Client: The target is the bacillithiol system redox-active protein YtxJ from Saprospirales, possibly a single domain of it.

Target sequence: MAIQWKPLENLDQIEQIKLRSREIPVLIYKHSNRCHICSITQFRLEDDWAFGANELEAYYLDVIAHRPVSLEVANTFQVHHESPQVLLIMDGECVYDASHLDIQFQELKEEYLAARA

Starting minibinder: SLRWARLRFLRRHRRYVRILREYGGEGDEVAEYLEENEDEMTDDELQRLFKEFLYEYNPEHYYYYFYF

The predicted pose of the binder on its target:
């Protein structure tokens, strides 16, 4: 299934994501156009993606274009910034994060299922 | 919650130890320190030690992964 990326571009969206994550889990994907690992990571995540739209909502955060939003995500969820990075948000909390080459869909899916159990 | 923070810390700690050991040498020494102090270390301290190592031994990796 194809990811339906929602842009994360504004500070106000972070609180909206916290609230939304009480209904449907939210993924925040931090991407930097400054490194090839980010492009490979995005490609692999998109290629392997198997969540339906009602199972996980995915946000794309360009950390170069929107650095203040990126820093506030780190502050809000208490996860130090890295890029590329995914943060899985459930009930207003970050329950899983992964960075760099450790970003893999299969691990994301396993942690999604474990956190819901 | 403290449960989620602890689980994320342990996962990041394990990941950083693995990366450090791939460097060998000084990386193995920092990895050993992280392993010996797992129960007493904060997430901030873990991040600081790992970033300090990368800044010294692979500054391009540091900038691409932690600054950008």
């Amino acid at each position: 299934m194809a990811i339906q990326w929602k842009p994360l571009e504004n500070l106000d969206q972070i609180e909206q994501i916290k609230l939304r994550s009480r209904e449907i889990p939210v993924l925040i994907y931090k991407h930097s156009n400054r490194c090839h690992i980010c492009s490979i990571t995005q490609f692999r995540l998109e290629d392997d993606w198997a969540f339906g739209a009602n199972e996980l909502e995915a946000y794309y955060l360009d950390v170069i274009a929107h650095r203040p939003v990126s820093l506030e995500v780190a502050n809000t969820f208490q996860v130090h910034h890295e890029s590329p990075q995914v943060l899985l948000i459930m009930d207003g909390e970050c329950v899983y994060d992964a960075s760099h080459l450790d970003i893999q869909f299969q691990e994301l899916k396993e942690e999604y299922l474990a956190a819901r159990a | 919650s403290l449960r989620w923070a602890r689980l994320r810390f342990l996962r990041r700690h394990r990941r950083y130890v693995r990366i450090l050991r791939e460097y060998g040498g000084e990386g193995d020494e920092v990895a050993e320190y992280l392993e010996e102090n797992e129960d007493e270390m904060t997430d901030d301290e873990l991040q600081r030690l790992f970033k300090e190592f990368l800044y010294e031994y692979n500054p391009e990796h540091y900038y691409y992964y932690f600054y950008f």

Consultant: All the structures and changes in binding here are computed, not measured.

Client: Is D43L likely to strengthen binding?

Consultant: No, it probably weakens it. D43, in the binder's third helix, only grazes the target's H80. Leucine packs against that histidine, and binder R12 gains a hydrogen bond to its backbone. These added contacts don't explain the loss, and the edit is dropped.

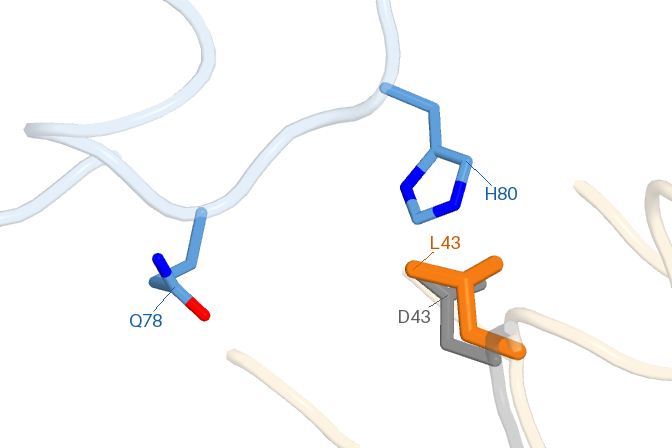
D43L beside target Q78 and H80, with the old side chain gray, the new one orange and target residues blue. Each close-up shows one of several predicted models, with close polar atoms joined by dashes; the description keeps to bonds found in a majority of the models.

Client: What does R18K/Q47H do to the strength of the complex?

Consultant: It is predicted to strengthen it. In the first helix, lysine gives up R18's salt bridge to target D102. In the third, histidine packs on target H80 as glutamine did. Binder Y65 and F66 also gain contacts with target H100. Ring-to-ring packing at H80 may help, but neither edit can be credited separately. This mutant becomes the working design.

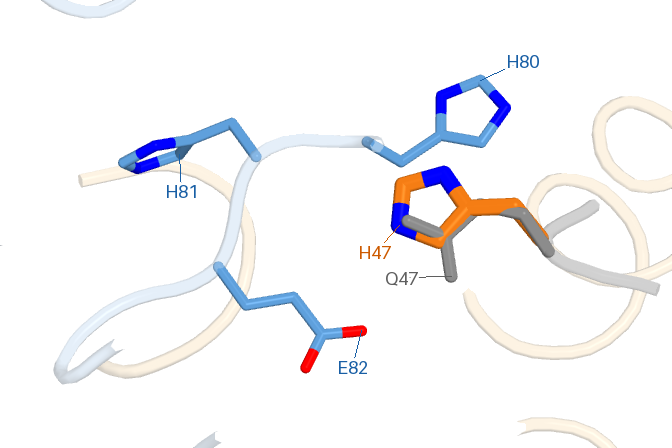
Q47H with target H80, H81 and E82.

Client: What is the expected binding outcome of F66D?

Consultant: Probably much diminished binding. F66, in the binder's fourth helix, lies against target E82 and H100. Aspartate loses H100 and hardly reaches E82, while its binder neighbors lose contacts too. A small acid is presumably a poor substitute for a broad ring beside a glutamate. F66 stays.

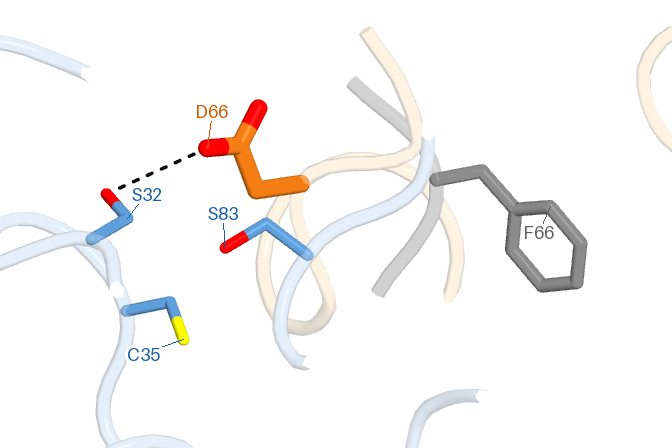
F66D with target S32, C35 and S83, the old binder laid onto the new pose.

Client: Could S1R/H47Q weaken the interaction with the target?

Consultant: Yes, it likely weakens it. At the binder's N-terminus, arginine swaps S1's backbone hydrogen bond to target E93 for packing and a salt bridge. Glutamine 47 still rests on target H80. However, binder W4 loses its packing on E93, and binder R8 its hydrogen bond to the target's Q78 backbone. Either edit could be responsible, and neither is kept.

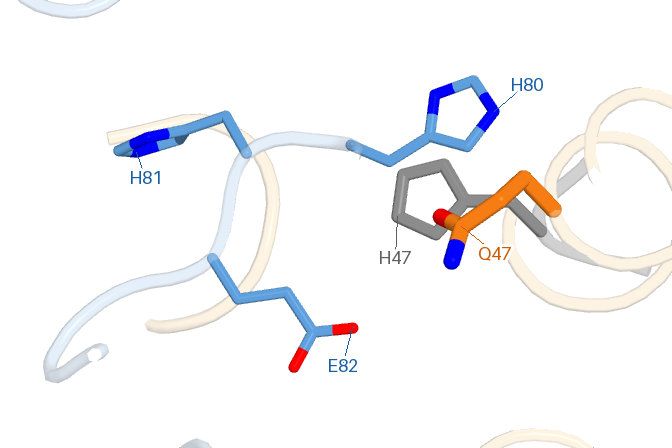
H47Q with target H80, H81 and E82.

Client: Is H47R/Y65F deleterious to binding of the target?

Consultant: Yes, it is predicted to be severely so. Arginine 47 still packs on target H80. In the fourth helix, phenylalanine keeps Y65's backbone pairing with target S83 and its packing on H100, but trades C35 and I37 for E82 and loses the backbone hydrogen bond to H100. This mutant can't separate the two edits, and it is set aside.

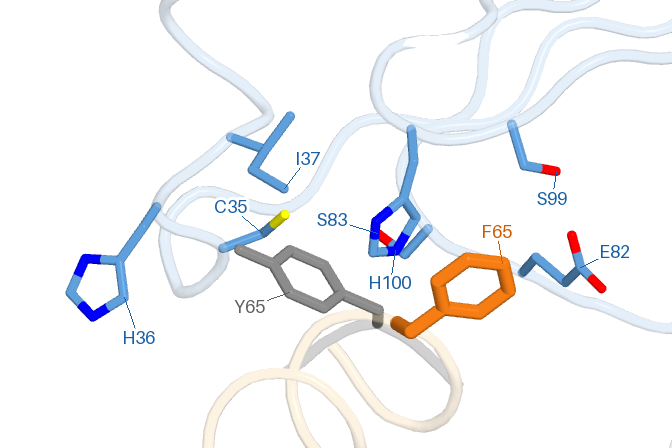
Y65F amid target C35, I37, E82, S83 and H100.

Client: Is Y65A likely to strengthen binding?

Consultant: No, it probably weakens it. Alanine retains the backbone pairing with target S83 and touches H100, but no longer reaches C35 or I37. Binder F66 and R15 also lose their contacts with H100. A methyl group seems too small for this site, so the working design is unchanged.

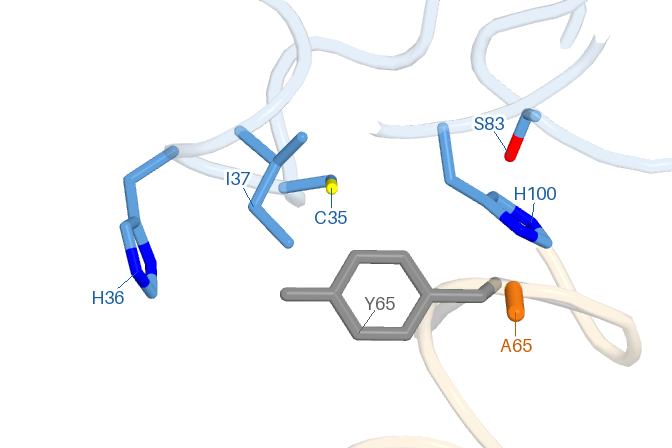
Y65A with target C35, I37, S83 and H100.

Client: What does S1F/D43E/D44Q/Y65F do to the strength of the complex?

Consultant: It is predicted to weaken it greatly. Phenylalanine 1 preserves the backbone bond to target E93. In the third helix, glutamate 43 packs on target H80, but glutamine 44 loses the hydrogen bond D44 made to it. Phenylalanine 65 again leaves target C35 and I37 for E82. Either loss could matter, and all four edits are discarded.

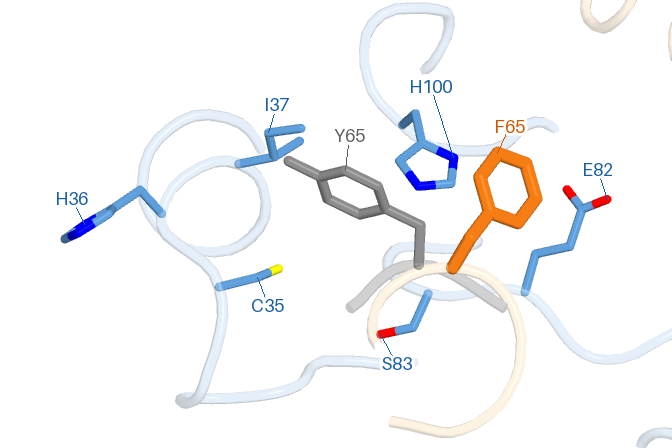
Y65F with target C35, I37, E82, S83 and H100.

Client: What is the expected binding outcome of S1V?

Consultant: Probably diminished binding. Valine keeps the backbone bond to target E93 and adds packing there, but binder R8 loses its hydrogen bond to target Q78. A branched side chain may shift the start of the helix, though that is only an inference. Serine stays.

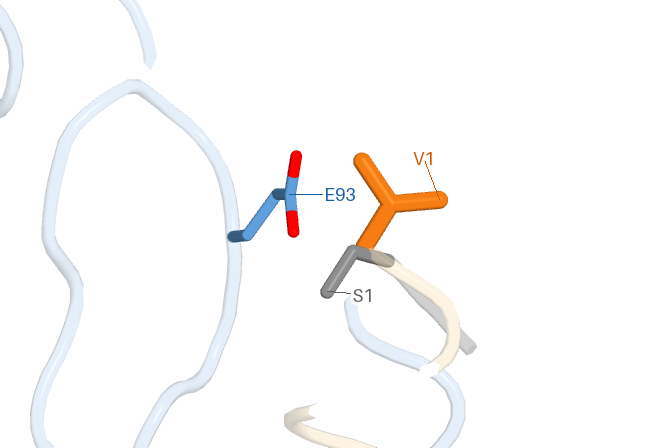
S1V beside target E93.

Client: Could R11K/R15L weaken the interaction with the target?

Consultant: Yes, it likely weakens it sharply. Both arginines lie in the binder's first helix. R11 packs on target Y96 and forms a salt bridge with E111, while R15 pairs with target E82 and D102 and hydrogen-bonds to H100. The mutant has no reliably predicted placement, so its contacts are unknown. Losing a positive charge and shortening another plausibly suits this acidic surface badly. Both arginines remain.

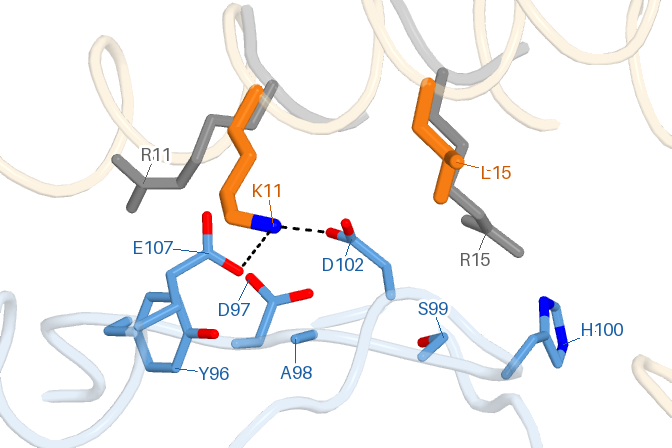
R11K/R15L near target Y96, D97, H100, D102 and E107.

Client: Is R12L deleterious to binding of the target?

Consultant: Yes, it is expected to be highly deleterious. R12, also in the first helix, forms salt bridges with target E82 and D97. Leucine can make neither, and the mutant's position on the target becomes uncertain. That suggests the arginine anchors the helix between these acids, and it is retained.

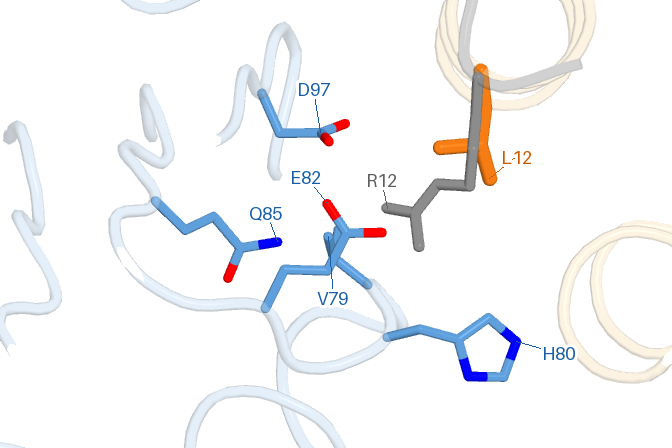
R12L with target V79, H80, E82 and D97.

Client: Is W4E likely to strengthen binding?

Consultant: No, it probably weakens it a great deal. Near the start of the first helix, W4 covers target E93, V95 and A115. Glutamate keeps only the packing on V95 and brings its negative charge close to E93. Lost nonpolar surface and repulsion probably both contribute, so the edit is rejected.

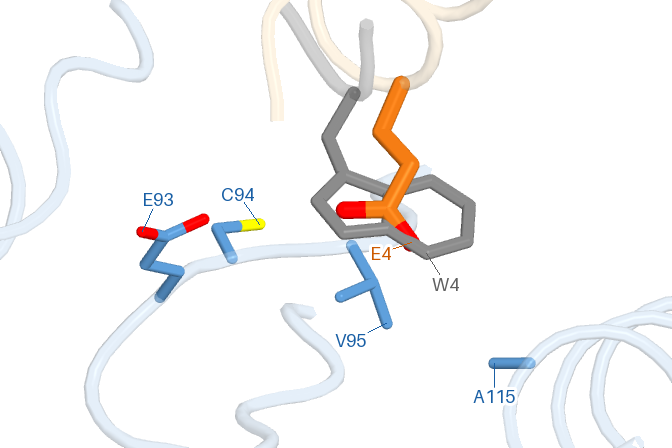
W4E with target E93, V95 and A115.

Client: What does R8N do to the strength of the complex?

Consultant: It is predicted to weaken it. From the first helix, R8 lies along a target strand, packing on C94, Y96 and D97 as well as nearby V79. It forms a salt bridge with D97 and hydrogen-bonds to the Q78 and C94 backbones. Asparagine keeps just the bond to C94, apparently lacking the reach and charge for the rest. R8 stays.

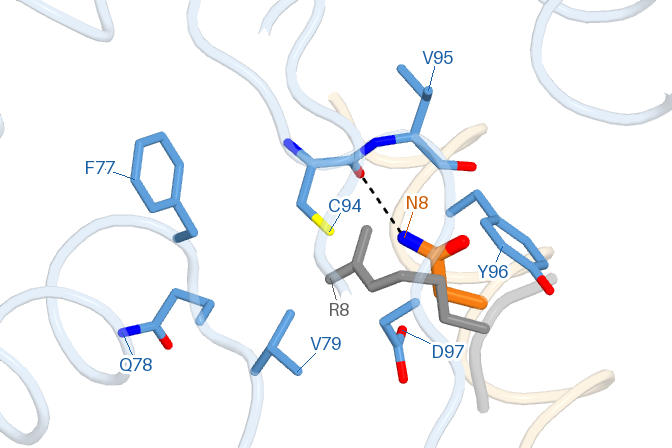
R8N with target Q78, V79, C94, Y96 and D97.

Client: What is the expected binding outcome of S1R/V30A/D43E/H47Q?

Consultant: Probably greatly diminished binding. Arginine 1 adds packing on target E93, glutamate 43 packs on target H80, and glutamine 47 gains a hydrogen bond to H80. Position 30, in the second helix, has no lasting target contact either way. Those local gains don't explain the result, although binder R15, Y64 and Y65 lose contacts elsewhere. Nothing is carried forward.

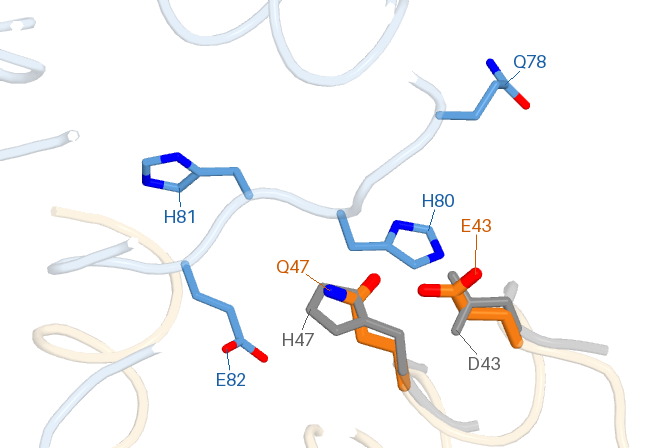
H47Q and D43E with target Q78, H80, H81 and E82.

Client: Could H47R alone weaken the interaction with the target?

Consultant: Yes, likely by a wide margin. H47 packs on target H80, whereas the arginine mutant yields no dependable arrangement of the complex. A long, charged side chain may fit poorly against this loop. This edit could therefore account for the predicted loss with H47R/Y65F, leaving the effect of Y65F unresolved. Histidine is kept.

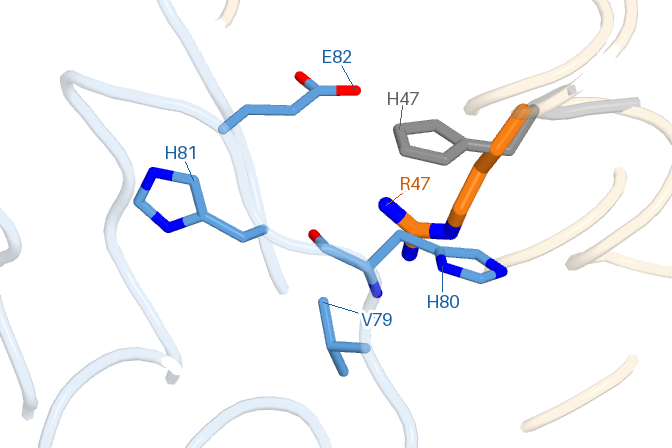
H47R with target V79, H80, H81 and E82, the mutant laid onto the earlier design's pose.

Client: Is S1V/R15L deleterious to binding of the target?

Consultant: Yes, strongly so in the prediction. Valine 1 packs on target E93 but loses the backbone bond. Leucine 15 still touches target D102, without the salt bridges to E82 and D102 or the hydrogen bond to H100. S1V alone was less damaging, which suggests that R15's polar contacts matter. Both edits are dropped.

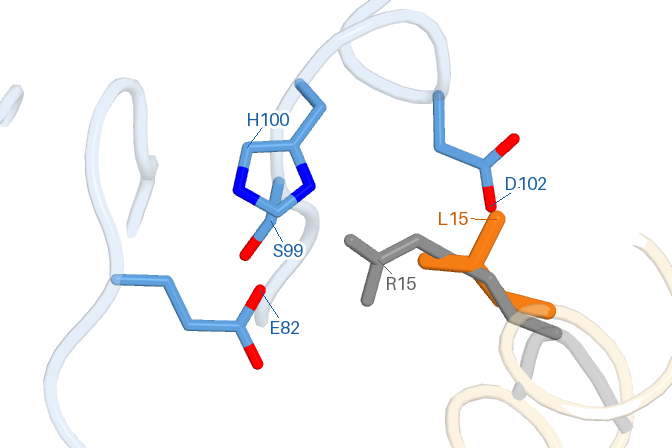
R15L with target E82, S99, H100 and D102.

Client: Is Y65R likely to strengthen binding?

Consultant: Yes, likely by a lot. Arginine gives up tyrosine's packing on target C35 and I37, but keeps the S83 backbone pairing and H100 packing and adds a salt bridge to E82. Binder R15 switches from E82 to target E107, and binder H61 now packs on H100. A long, positive side chain seems to suit these acidic surroundings. This is the new working design.

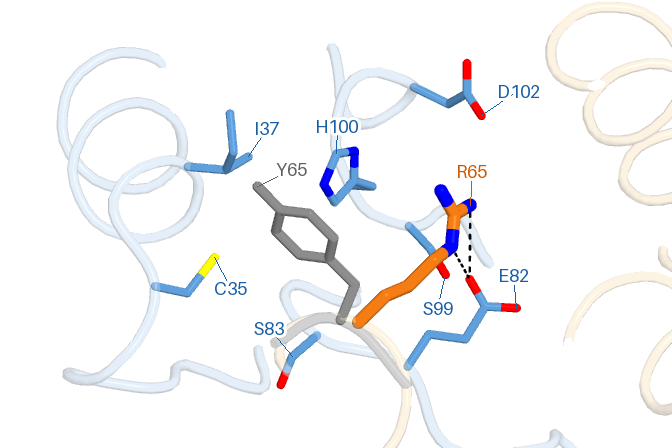
Y65R amid target C35, I37, E82, S83 and H100.

Client: What does W4Y/I19R/E52R/H61L do to the strength of the complex?

Consultant: It is predicted to strengthen it. Tyrosine 4 still covers target E93 and V95, though not A115. In the first helix, I19 had no stable contact, whereas arginine packs on and hydrogen-bonds to target H100 and forms a salt bridge with D102. Position 52, in the third helix, makes no steady contact before or after, and leucine 61, in the fourth, loses H100. I19R is a plausible source of the gain, but it isn't isolated. All four edits enter the working design.

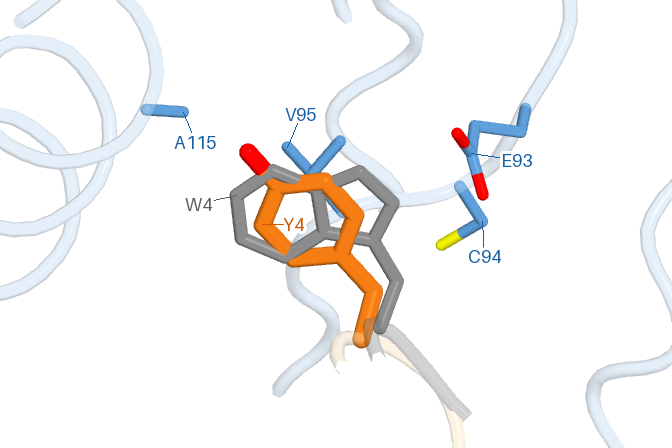
W4Y with target E93, C94, V95 and A115.

Client: What is the expected binding outcome of R19K/R65D?

Consultant: Probably much diminished binding. Lysine 19 holds on to neither target H100 nor D102. Aspartate 65 keeps the backbone bonds to target S83 and H100, but loses the I37 packing that R65 makes in the current working design. It also reverses the charge near an acidic surface. Both edits may contribute, and neither is kept.

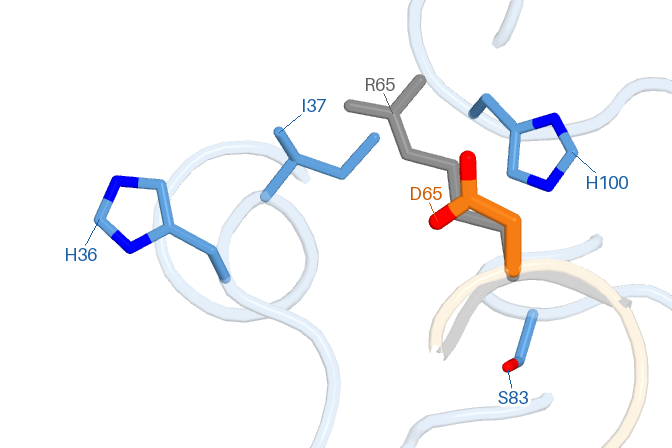
R65D with target H36, I37, S83 and H100.

Client: Could Y64L weaken the interaction with the target?

Consultant: Unlikely; it should stay similar. In the fourth helix, leucine packs on target R34 and makes a backbone hydrogen bond to S83, just as tyrosine does. The ring appears dispensable, but with no predicted gain, Y64 stays.

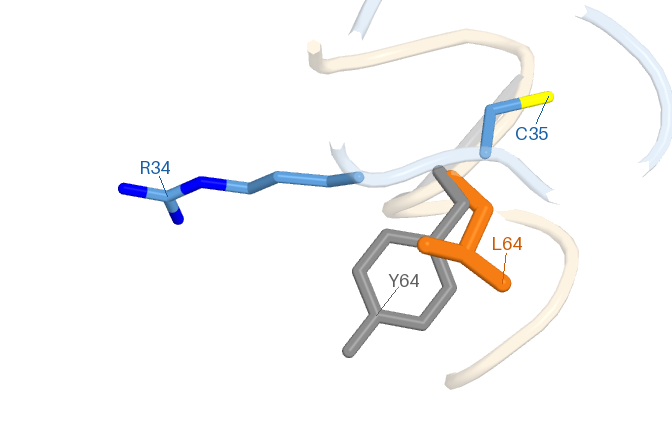
Y64L beside target R34 and C35.

Client: Which design comes out best overall?

Consultant: The one carrying W4Y/R18K/I19R/Q47H/E52R/H61L/Y65R. It is predicted to bind far better than the starting design, with a confidently modelled interface.

Its sequence is: SLRYARLRFLRRHRRYVKRLREYGGEGDEVAEYLEENEDEMTDDELHRLFKRFLYEYNPELYYYRFYF

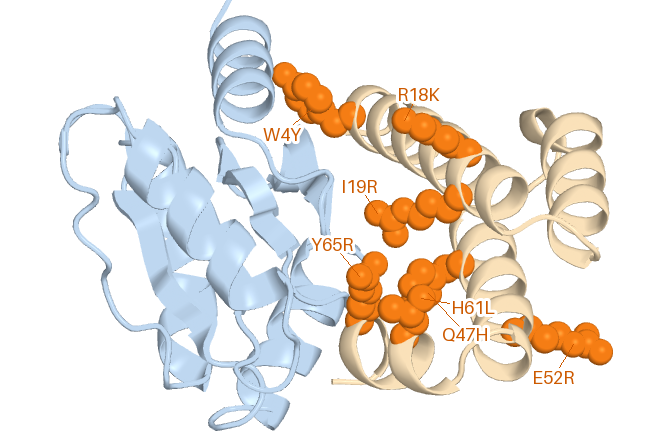
The whole final complex, with the target pale blue, the binder pale orange and side chains that differ from the start as orange spheres.

Client: What does this target want from a binder?

Consultant: The predictions favor a first helix lined with arginines facing the target's acids. Binder R8 and R12 meet D97, R11 meets E111, R15 meets D102 and E107, and R19 meets D102 and H100. The evidence is most direct for positions 8 and 12, which were edited alone. They also favor serine at binder position 1 and an aromatic ring at 4, over target E93 and V95.

Against target H80, the preferred binder residues are histidine at 47 and aspartate at 43, with D44 supplying a hydrogen bond. In the fourth helix, the predictions favor arginine at 65 and phenylalanine at 66, both against target H100, while 64 accepts tyrosine or leucine. R65's salt bridge to target E82 is absent from the final model, so its benefit may not rest on that pairing.

They argue against acids at binder positions 4 and 66, and possibly 65, as well as alanine at 65, arginine at 47, and short or nonpolar replacements for the first helix's interface arginines. Extra contact alone is a poor guide, since D43L and S1V both add packing yet are predicted to bind more weakly.